# Mutating an antibody Fv against the Pan1 EH domain

The target is the EH domain of actin cytoskeleton-regulatory complex protein Pan1 from Aspergillus fumigatus.

Target sequence: DQAKFEQLFKSAVGDSQTMDGEKAKELLLRSRLPGSELSKIWVLSDTTKSGQLFFPEFALAMYLCNLRITGRELPSTLPDKIKNEVSGM

Starting Fv, numbered sequentially along each chain: VH: QVQLVQSGAEVKKPGASVKVSCKASGYTITDDDMNWMRQAPGQGLEWMGWINPLLGFITYADKFQGRVTFTLDTSISTAYMELSRLRSDDTAVYYCARLKYPSFRGSFALDIWGQGTLVTVSS VL: DVVMTQSPLSLPVTLGQPASISCRSSQSLLDIEGINALHWYLQKPGQSPQLLIYLASNRFSGVPDRFSGSGSGTDFTLKISRVEAEDVGVYYCMQTVQLPDTFGQGTKLEIK

Backbone model:
Amino acid sequence: DQAKFEQLFKSAVGDSQTMDGEKAKELLLRSRLPGSELSKIWVLSDTTKSGQLFFPEFALAMYLCNLRITGRELPSTLPDKIKNEVSGM
Amino acid sequence: QVQLVQSGAEVKKPGASVKVSCKASGYTITDDDMNWMRQAPGQGLEWMGWINPLLGFITYADKFQGRVTFTLDTSISTAYMELSRLRSDDTAVYYCARLKYPSFRGSFALDIWGQGTLVTVSS
Amino acid sequence: DVVMTQSPLSLPVTLGQPASISCRSSQSLLDIEGINALHWYLQKPGQSPQLLIYLASNRFSGVPDRFSGSGSGTDFTLKISRVEAEDVGVYYCMQTVQLPDTFGQGTKLEIK
């Protein structure tokens, strides 16, 4: 799971440390979730508000996708504890 | 050159299970998503669900939730669909099909289909 | 679920004449990129379905140019400019804008 996502992230970003918004959108669309849900997942996942994702933010996005695919609700906002862990990594 | 080859026809009794295989050649089975459909005799196509090996996601159509399982064995490039607690109205031709991304932006088409596997459920 | 409705369900056609098949959806098939996620398949007698048109209007590789697709949003059309004997079969529209993916009921094209 995490190792799979690390590999996917590295192949998508190459030498960069971040995944740009267009690449992230491409991968999120592979989830087959509605665009409105993907927009919410993006807002929650981009904890640094940079428009790009570091690996912890990408992994968060995949987790949030899985919540919705399995029928569980997204949080309206991330708890500060989780937000700090993802952005401070 | 890209092919999906399915296992042969099966005859089952009500209450049994069936596992249909779908072997991919000419592409890496994990590059694209695998979908399963069925078609009862004289009827239209019905989507059963989908497995996304890239992201590790699986979705089953509500009608089949709890009775169907999709699996993938990448070592032999083969996808499987197992349907349990068979009923006579599960008699159908079952198809696997590759969901190809003709556009990276989430536009999807089933470009390659297996030849179909007839499953007959009768007492 | 997105309901896909085809018409006609039975379409007898004289060889060499045009044919037209309609597909309507219960909601827009435009994805978030503004692309119509609507596809057309042909299932010839005794065969599995084969892709003809993807994203409403793009011919799949190897499909003759007598086949064309058009439409947007909720109303789509497949046209065959001159029907040939090999075009016999059942035509399906399919949407992939949202899960579950759904098909129209099928249109059976026959030579009369």

All structures and binding outcomes here are computational estimates, and none has been measured.

## Step 1: Heavy 59 and 108

Heavy T59K and F108V make predicted binding much stronger, and this design becomes the current lead. Heavy T59 only grazes target I69, whereas the longer lysine packs against it and hydrogen-bonds to its backbone. Heavy V108 gives up the phenylalanine's contact with target R32, while heavy W50 gains one with target I69 and heavy F57 with target M62. The lysine is the likelier source of the gain, though the mutations are not tested separately.

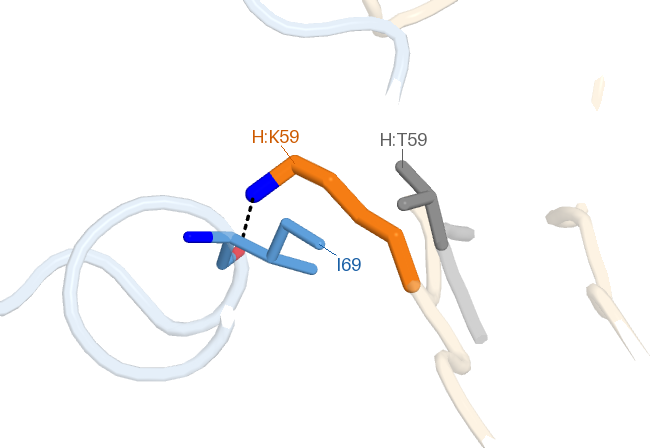
Heavy T59K beside target I69, with the old side chain gray, the new one orange and the target blue. Throughout, dashed lines are the polar contacts of just the one model drawn; the text counts only contacts that most of the models share.

## Step 2: Heavy 50 and 54, light 32 and 101

With heavy W50L and L54F plus light I32E and D101E, predicted affinity is far lower. In the current lead, heavy W50 lies against target S31, R32 and I69, heavy L54 meets target L8, and light D101 forms a salt bridge with target R32. Disturbing these partners of R32 may be costly, but the variant cannot be placed reliably, so its contacts are unknown.

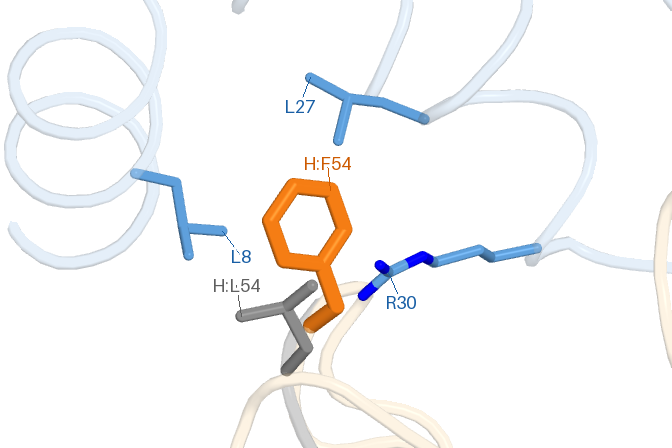
Heavy L54F with target L8, L27 and R30.

## Step 3: Heavy 52 and 102, light 33 and 36

Heavy N52A and P102I with light E33D and N36S leave predicted binding about the same, and the lead stands. Alanine cannot make heavy N52's hydrogen bond to the backbone of target R30. New contacts may compensate: the heavy D31 backbone bonds to that arginine, and heavy L55 reaches target F5 and L27. The other mutated residues have little or no target contact.

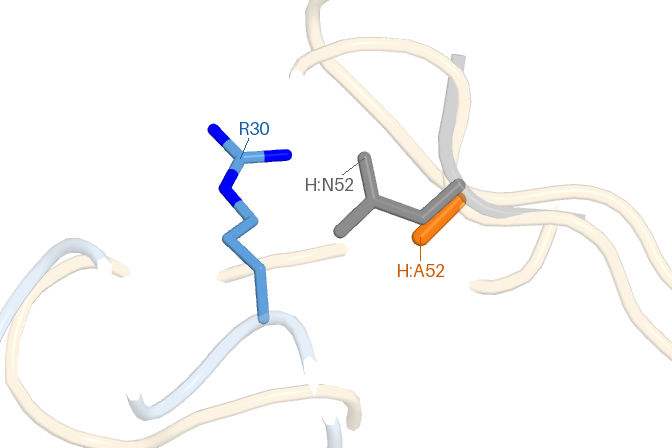
Heavy N52A next to target R30.

## Step 4: Heavy 32 and 59, light 33

Combining heavy D32Y and K59T with light E33D greatly weakens predicted binding, so none is kept. Threonine loses the lysine's hold on target I69, and heavy W50 loses that residue too. Light D33 gains a salt bridge with target K25, and new hydrogen bonds reach target K4 and R32, but these apparently cannot make up the difference.

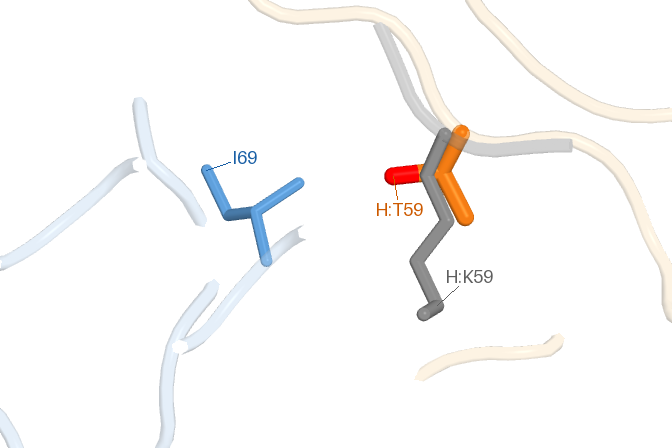
Heavy K59T beside target I69.

## Step 5: Heavy 55, 59, 101 and 106

Heavy L55F, K59T, Y101F and G106P give a much lower predicted affinity and are dropped. Packing spreads in places: heavy F55 adds target F5, L8 and L27, while heavy F101 and P106 reach target L29. However, the hydrogen bond to target I69 disappears, and heavy W50 leaves target S31 and I69. Added hydrophobic contact seems a poor substitute for these interactions.

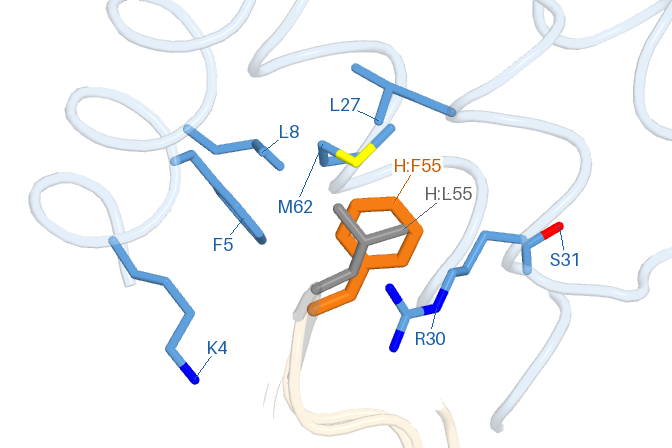
Heavy L55F among target F5, L8, L27, R30 and M62.

## Step 6: Heavy 50, 52, 55 and 59

After heavy W50Y, N52V, L55W and K59V, predicted binding is far weaker than the lead's. No trustworthy model of the complex emerges. Valine side chains cannot supply the former hydrogen bonds to the backbones of target R30 and I69, and tryptophan may be too bulky beside target M62, but the blame cannot be apportioned.

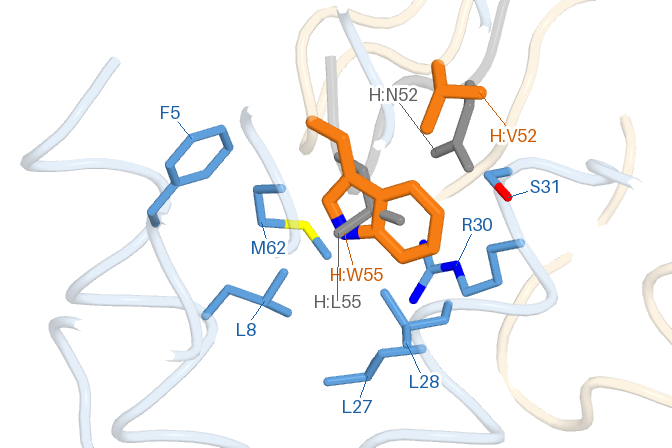
Heavy L55W and N52V near target F5, L8, L27, R30 and M62.

## Step 7: Heavy 57 and 103, light 36

Heavy F57L and S103T with light N36S yield slightly higher predicted affinity, and all three pass into the current lead. Leucine keeps the phenylalanine's contacts with target S31, C65, N66 and I69 but loses M62, while heavy L55 gains target S31. A smaller hydrophobic side chain thus appears sufficient on this helical surface. Neither of the other positions contacts the target consistently, and the source of the small gain is uncertain.

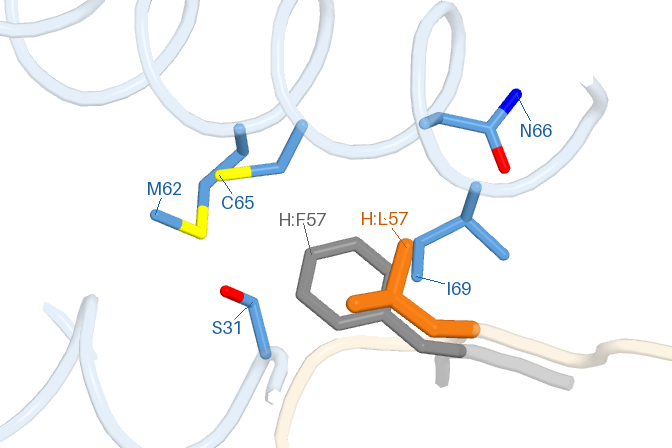
Heavy F57L with target S31, M62, C65, N66 and I69.

## Step 8: Heavy 58, 59 and 104

Heavy I58K, K59W and F104N sharply lower predicted affinity, leaving the lead unchanged. Tryptophan still packs against target I69 but makes no hydrogen bond to it, which suggests that packing alone is insufficient here. Other losses may contribute: heavy N104 only skims target E26, where the phenylalanine rested, and heavy Y101 loses its bond to the backbone of target R30.

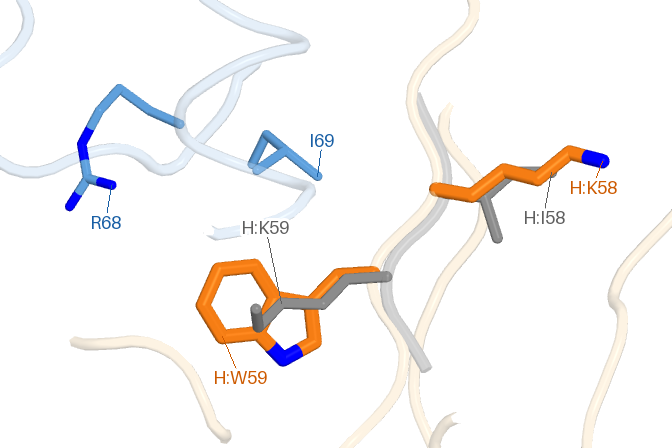
Heavy K59W and I58K beside target R68 and I69.

## Step 9: Heavy 50, 52 and 58

The variant with heavy W50D, N52E and I58P is predicted to bind far more weakly and is set aside. Its position on the target is uncertain. Aspartate lacks the broad ring that covers target S31, R32 and I69, glutamate lacks the asparagine's hydrogen-bond donor, and proline could distort heavy CDR2.

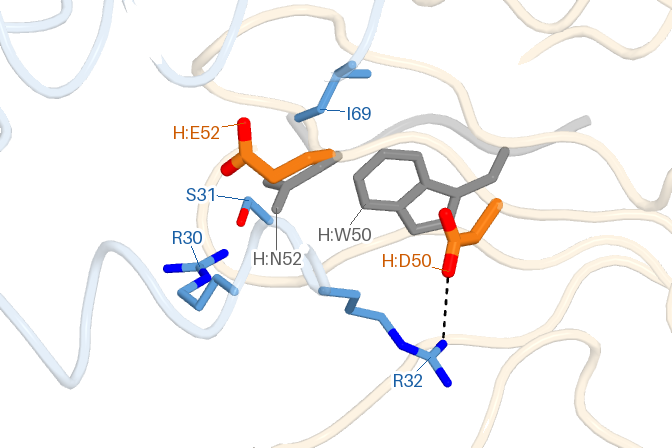
Heavy W50D and N52E with target R30, S31, R32 and I69.

## Step 10: Heavy 57 and 59

Heavy L57F and K59T, both returns to starting residues, make predicted binding much weaker, so the lead holds. Phenylalanine covers the same target residues as leucine, but threonine loses the hydrogen bond and most of the contact with target I69. Heavy L54 and Y101 also lose interactions with target R30. Of the two mutations, K59T looks the more damaging.

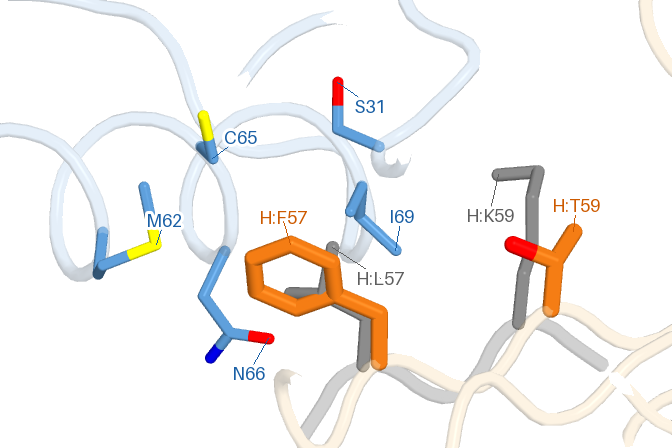
Heavy L57F and K59T near target S31, M62, C65, N66 and I69.

## Step 11: Heavy 59 and 104

Pairing heavy K59T with F104A leaves predicted affinity far below the lead's. Both side chains shorten, so that heavy T59 merely brushes target I69 and heavy A104 scarcely reaches target E26. Because K59T accompanies large losses elsewhere, the separate value of the heavy F104 ring remains unclear.

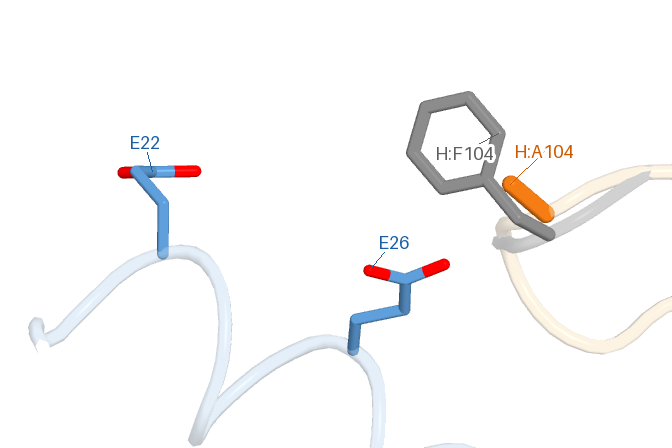
Heavy F104A beside target E22 and E26.

## Step 12: Heavy 57 and 59, light 36

Heavy L57F and K59T, now with light S36N, again give much weaker predicted binding and are not retained. Light 36 makes no lasting target contact as either residue, and restoring asparagine does not rescue the pair from step 10. The bond to target I69 is again missing, and heavy L55 loses target S31 and M62.

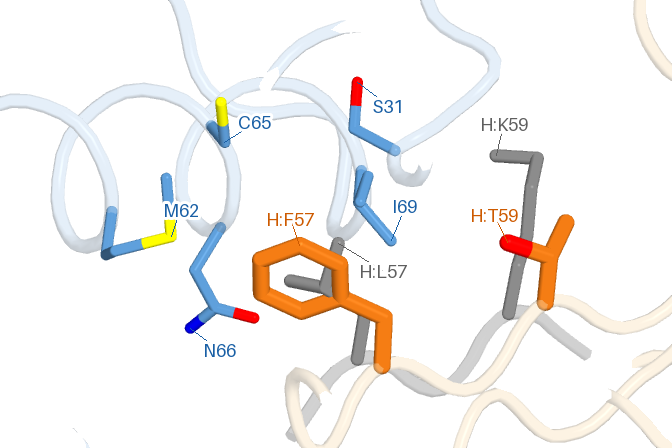
Heavy L57F and K59T with target S31, M62, C65, N66 and I69.

## Step 13: Heavy 55, 57 and 102

With heavy L55F, L57F and P102I, predicted affinity is lower, and the lead stays. Heavy F55 trades target S31 for F5, L8 and L27, heavy F57 keeps the leucine's partners, and heavy I102 makes no stable contact. These contacts do not explain the decline. It is milder than in step 10, which fits a benefit from keeping heavy K59.

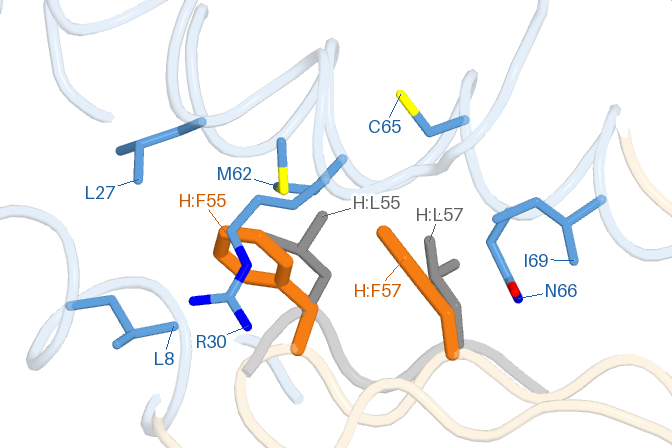
Heavy L55F and L57F among target L8, L27, R30, M62, C65, N66 and I69.

## Step 14: Heavy 50, 54 and 59

Heavy W50D, L54Y and K59L weaken predicted binding greatly and are discarded. The modelled complex is too uncertain to show new contacts. Losing both the tryptophan's packing surface and the lysine's hydrogen-bonding amine is a plausible cause, and tyrosine may fit poorly where heavy L54 meets target L8 and R30.

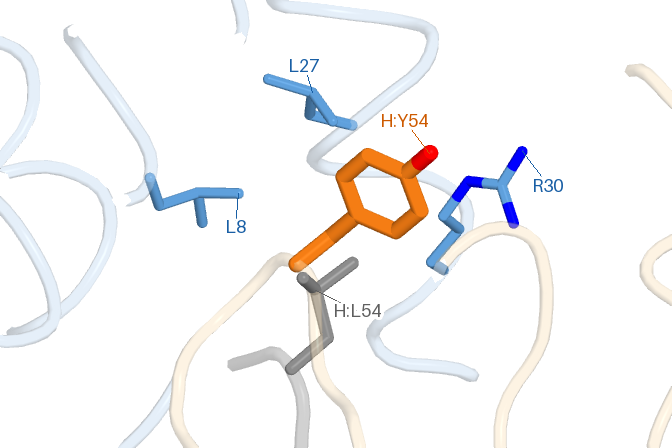
Heavy L54Y near target L8, L27 and R30.

## Step 15: Heavy 30, 31, 101 and 110

Heavy T30D, D31E, Y101R and L110A make predicted binding slightly stronger, and the variant becomes the current lead. Heavy R101 still packs against target R30, but loses the tyrosine's hydrogen bond and brings like charges together. Target R30 also loses its bond to the heavy 31 backbone and its salt bridge with heavy D33, while heavy D30 and A110 make no steady contact. Heavy V108 gains packing against target R32, but overall the contacts do not account for the improvement.

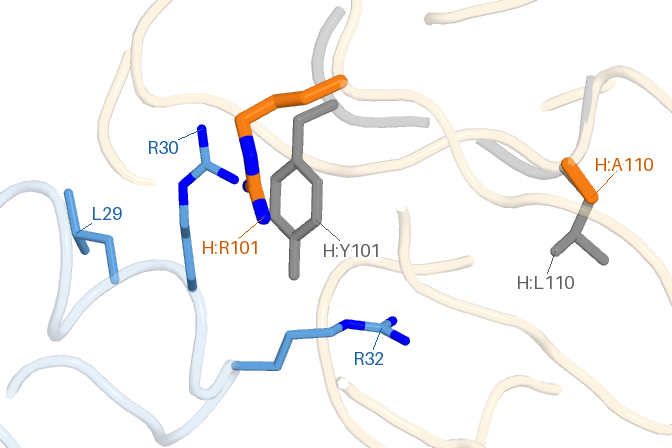
Heavy Y101R and L110A with target L29, R30 and R32.

## What this target wants from a binder

The best design comes from step 15, with a confidently modelled interface and far higher predicted affinity than the start. It carries heavy T30D, D31E, F57L, T59K, Y101R, S103T, F108V and L110A, plus light N36S.

Final sequence: VH: QVQLVQSGAEVKKPGASVKVSCKASGYTIDEDDMNWMRQAPGQGLEWMGWINPLLGLIKYADKFQGRVTFTLDTSISTAYMELSRLRSDDTAVYYCARLKRPTFRGSVAADIWGQGTLVTVSS VL: DVVMTQSPLSLPVTLGQPASISCRSSQSLLDIEGISALHWYLQKPGQSPQLLIYLASNRFSGVPDRFSGSGSGTDFTLKISRVEAEDVGVYYCMQTVQLPDTFGQGTKLEIK

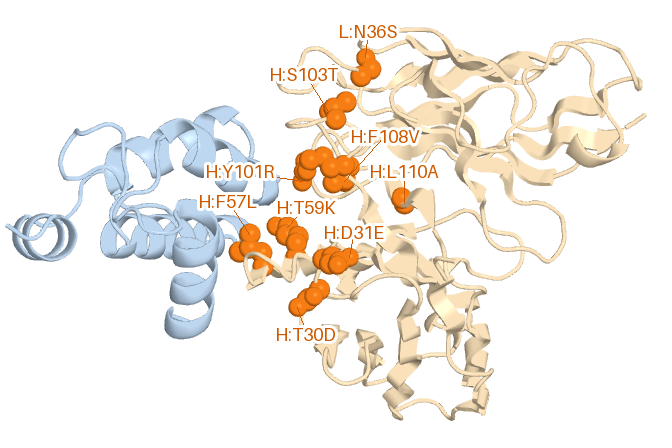
The final complex, with the target pale blue, the binder pale orange and side chains that differ from the start as orange spheres.

The predictions favor an interface built on heavy CDR2. The clearest preferences are lysine at heavy 59, long enough to pack against target I69 and bond to its backbone, and tryptophan at heavy 50, broad enough to span target S31, R32 and I69. Every variant replacing either has much weaker predicted binding, although neither is ever mutated alone.

Leucines suit heavy 54, 55 and 57, against target L8, R30, S31, N66 and I69, while the hydrogen bond from heavy N52 appears replaceable. Target R32 is held by the light D101 salt bridge, the light T96 backbone, and packing from light L99 and heavy V108. Heavy F104 rests on target E26, and heavy R105 pairs with target E22.

The predictions argue against smaller or acidic residues at heavy 50, threonine or hydrophobic residues at heavy 59 and, more tentatively, aromatic rings at heavy 54 and 55. They favor preserving the hold on target I69 over adding contacts elsewhere.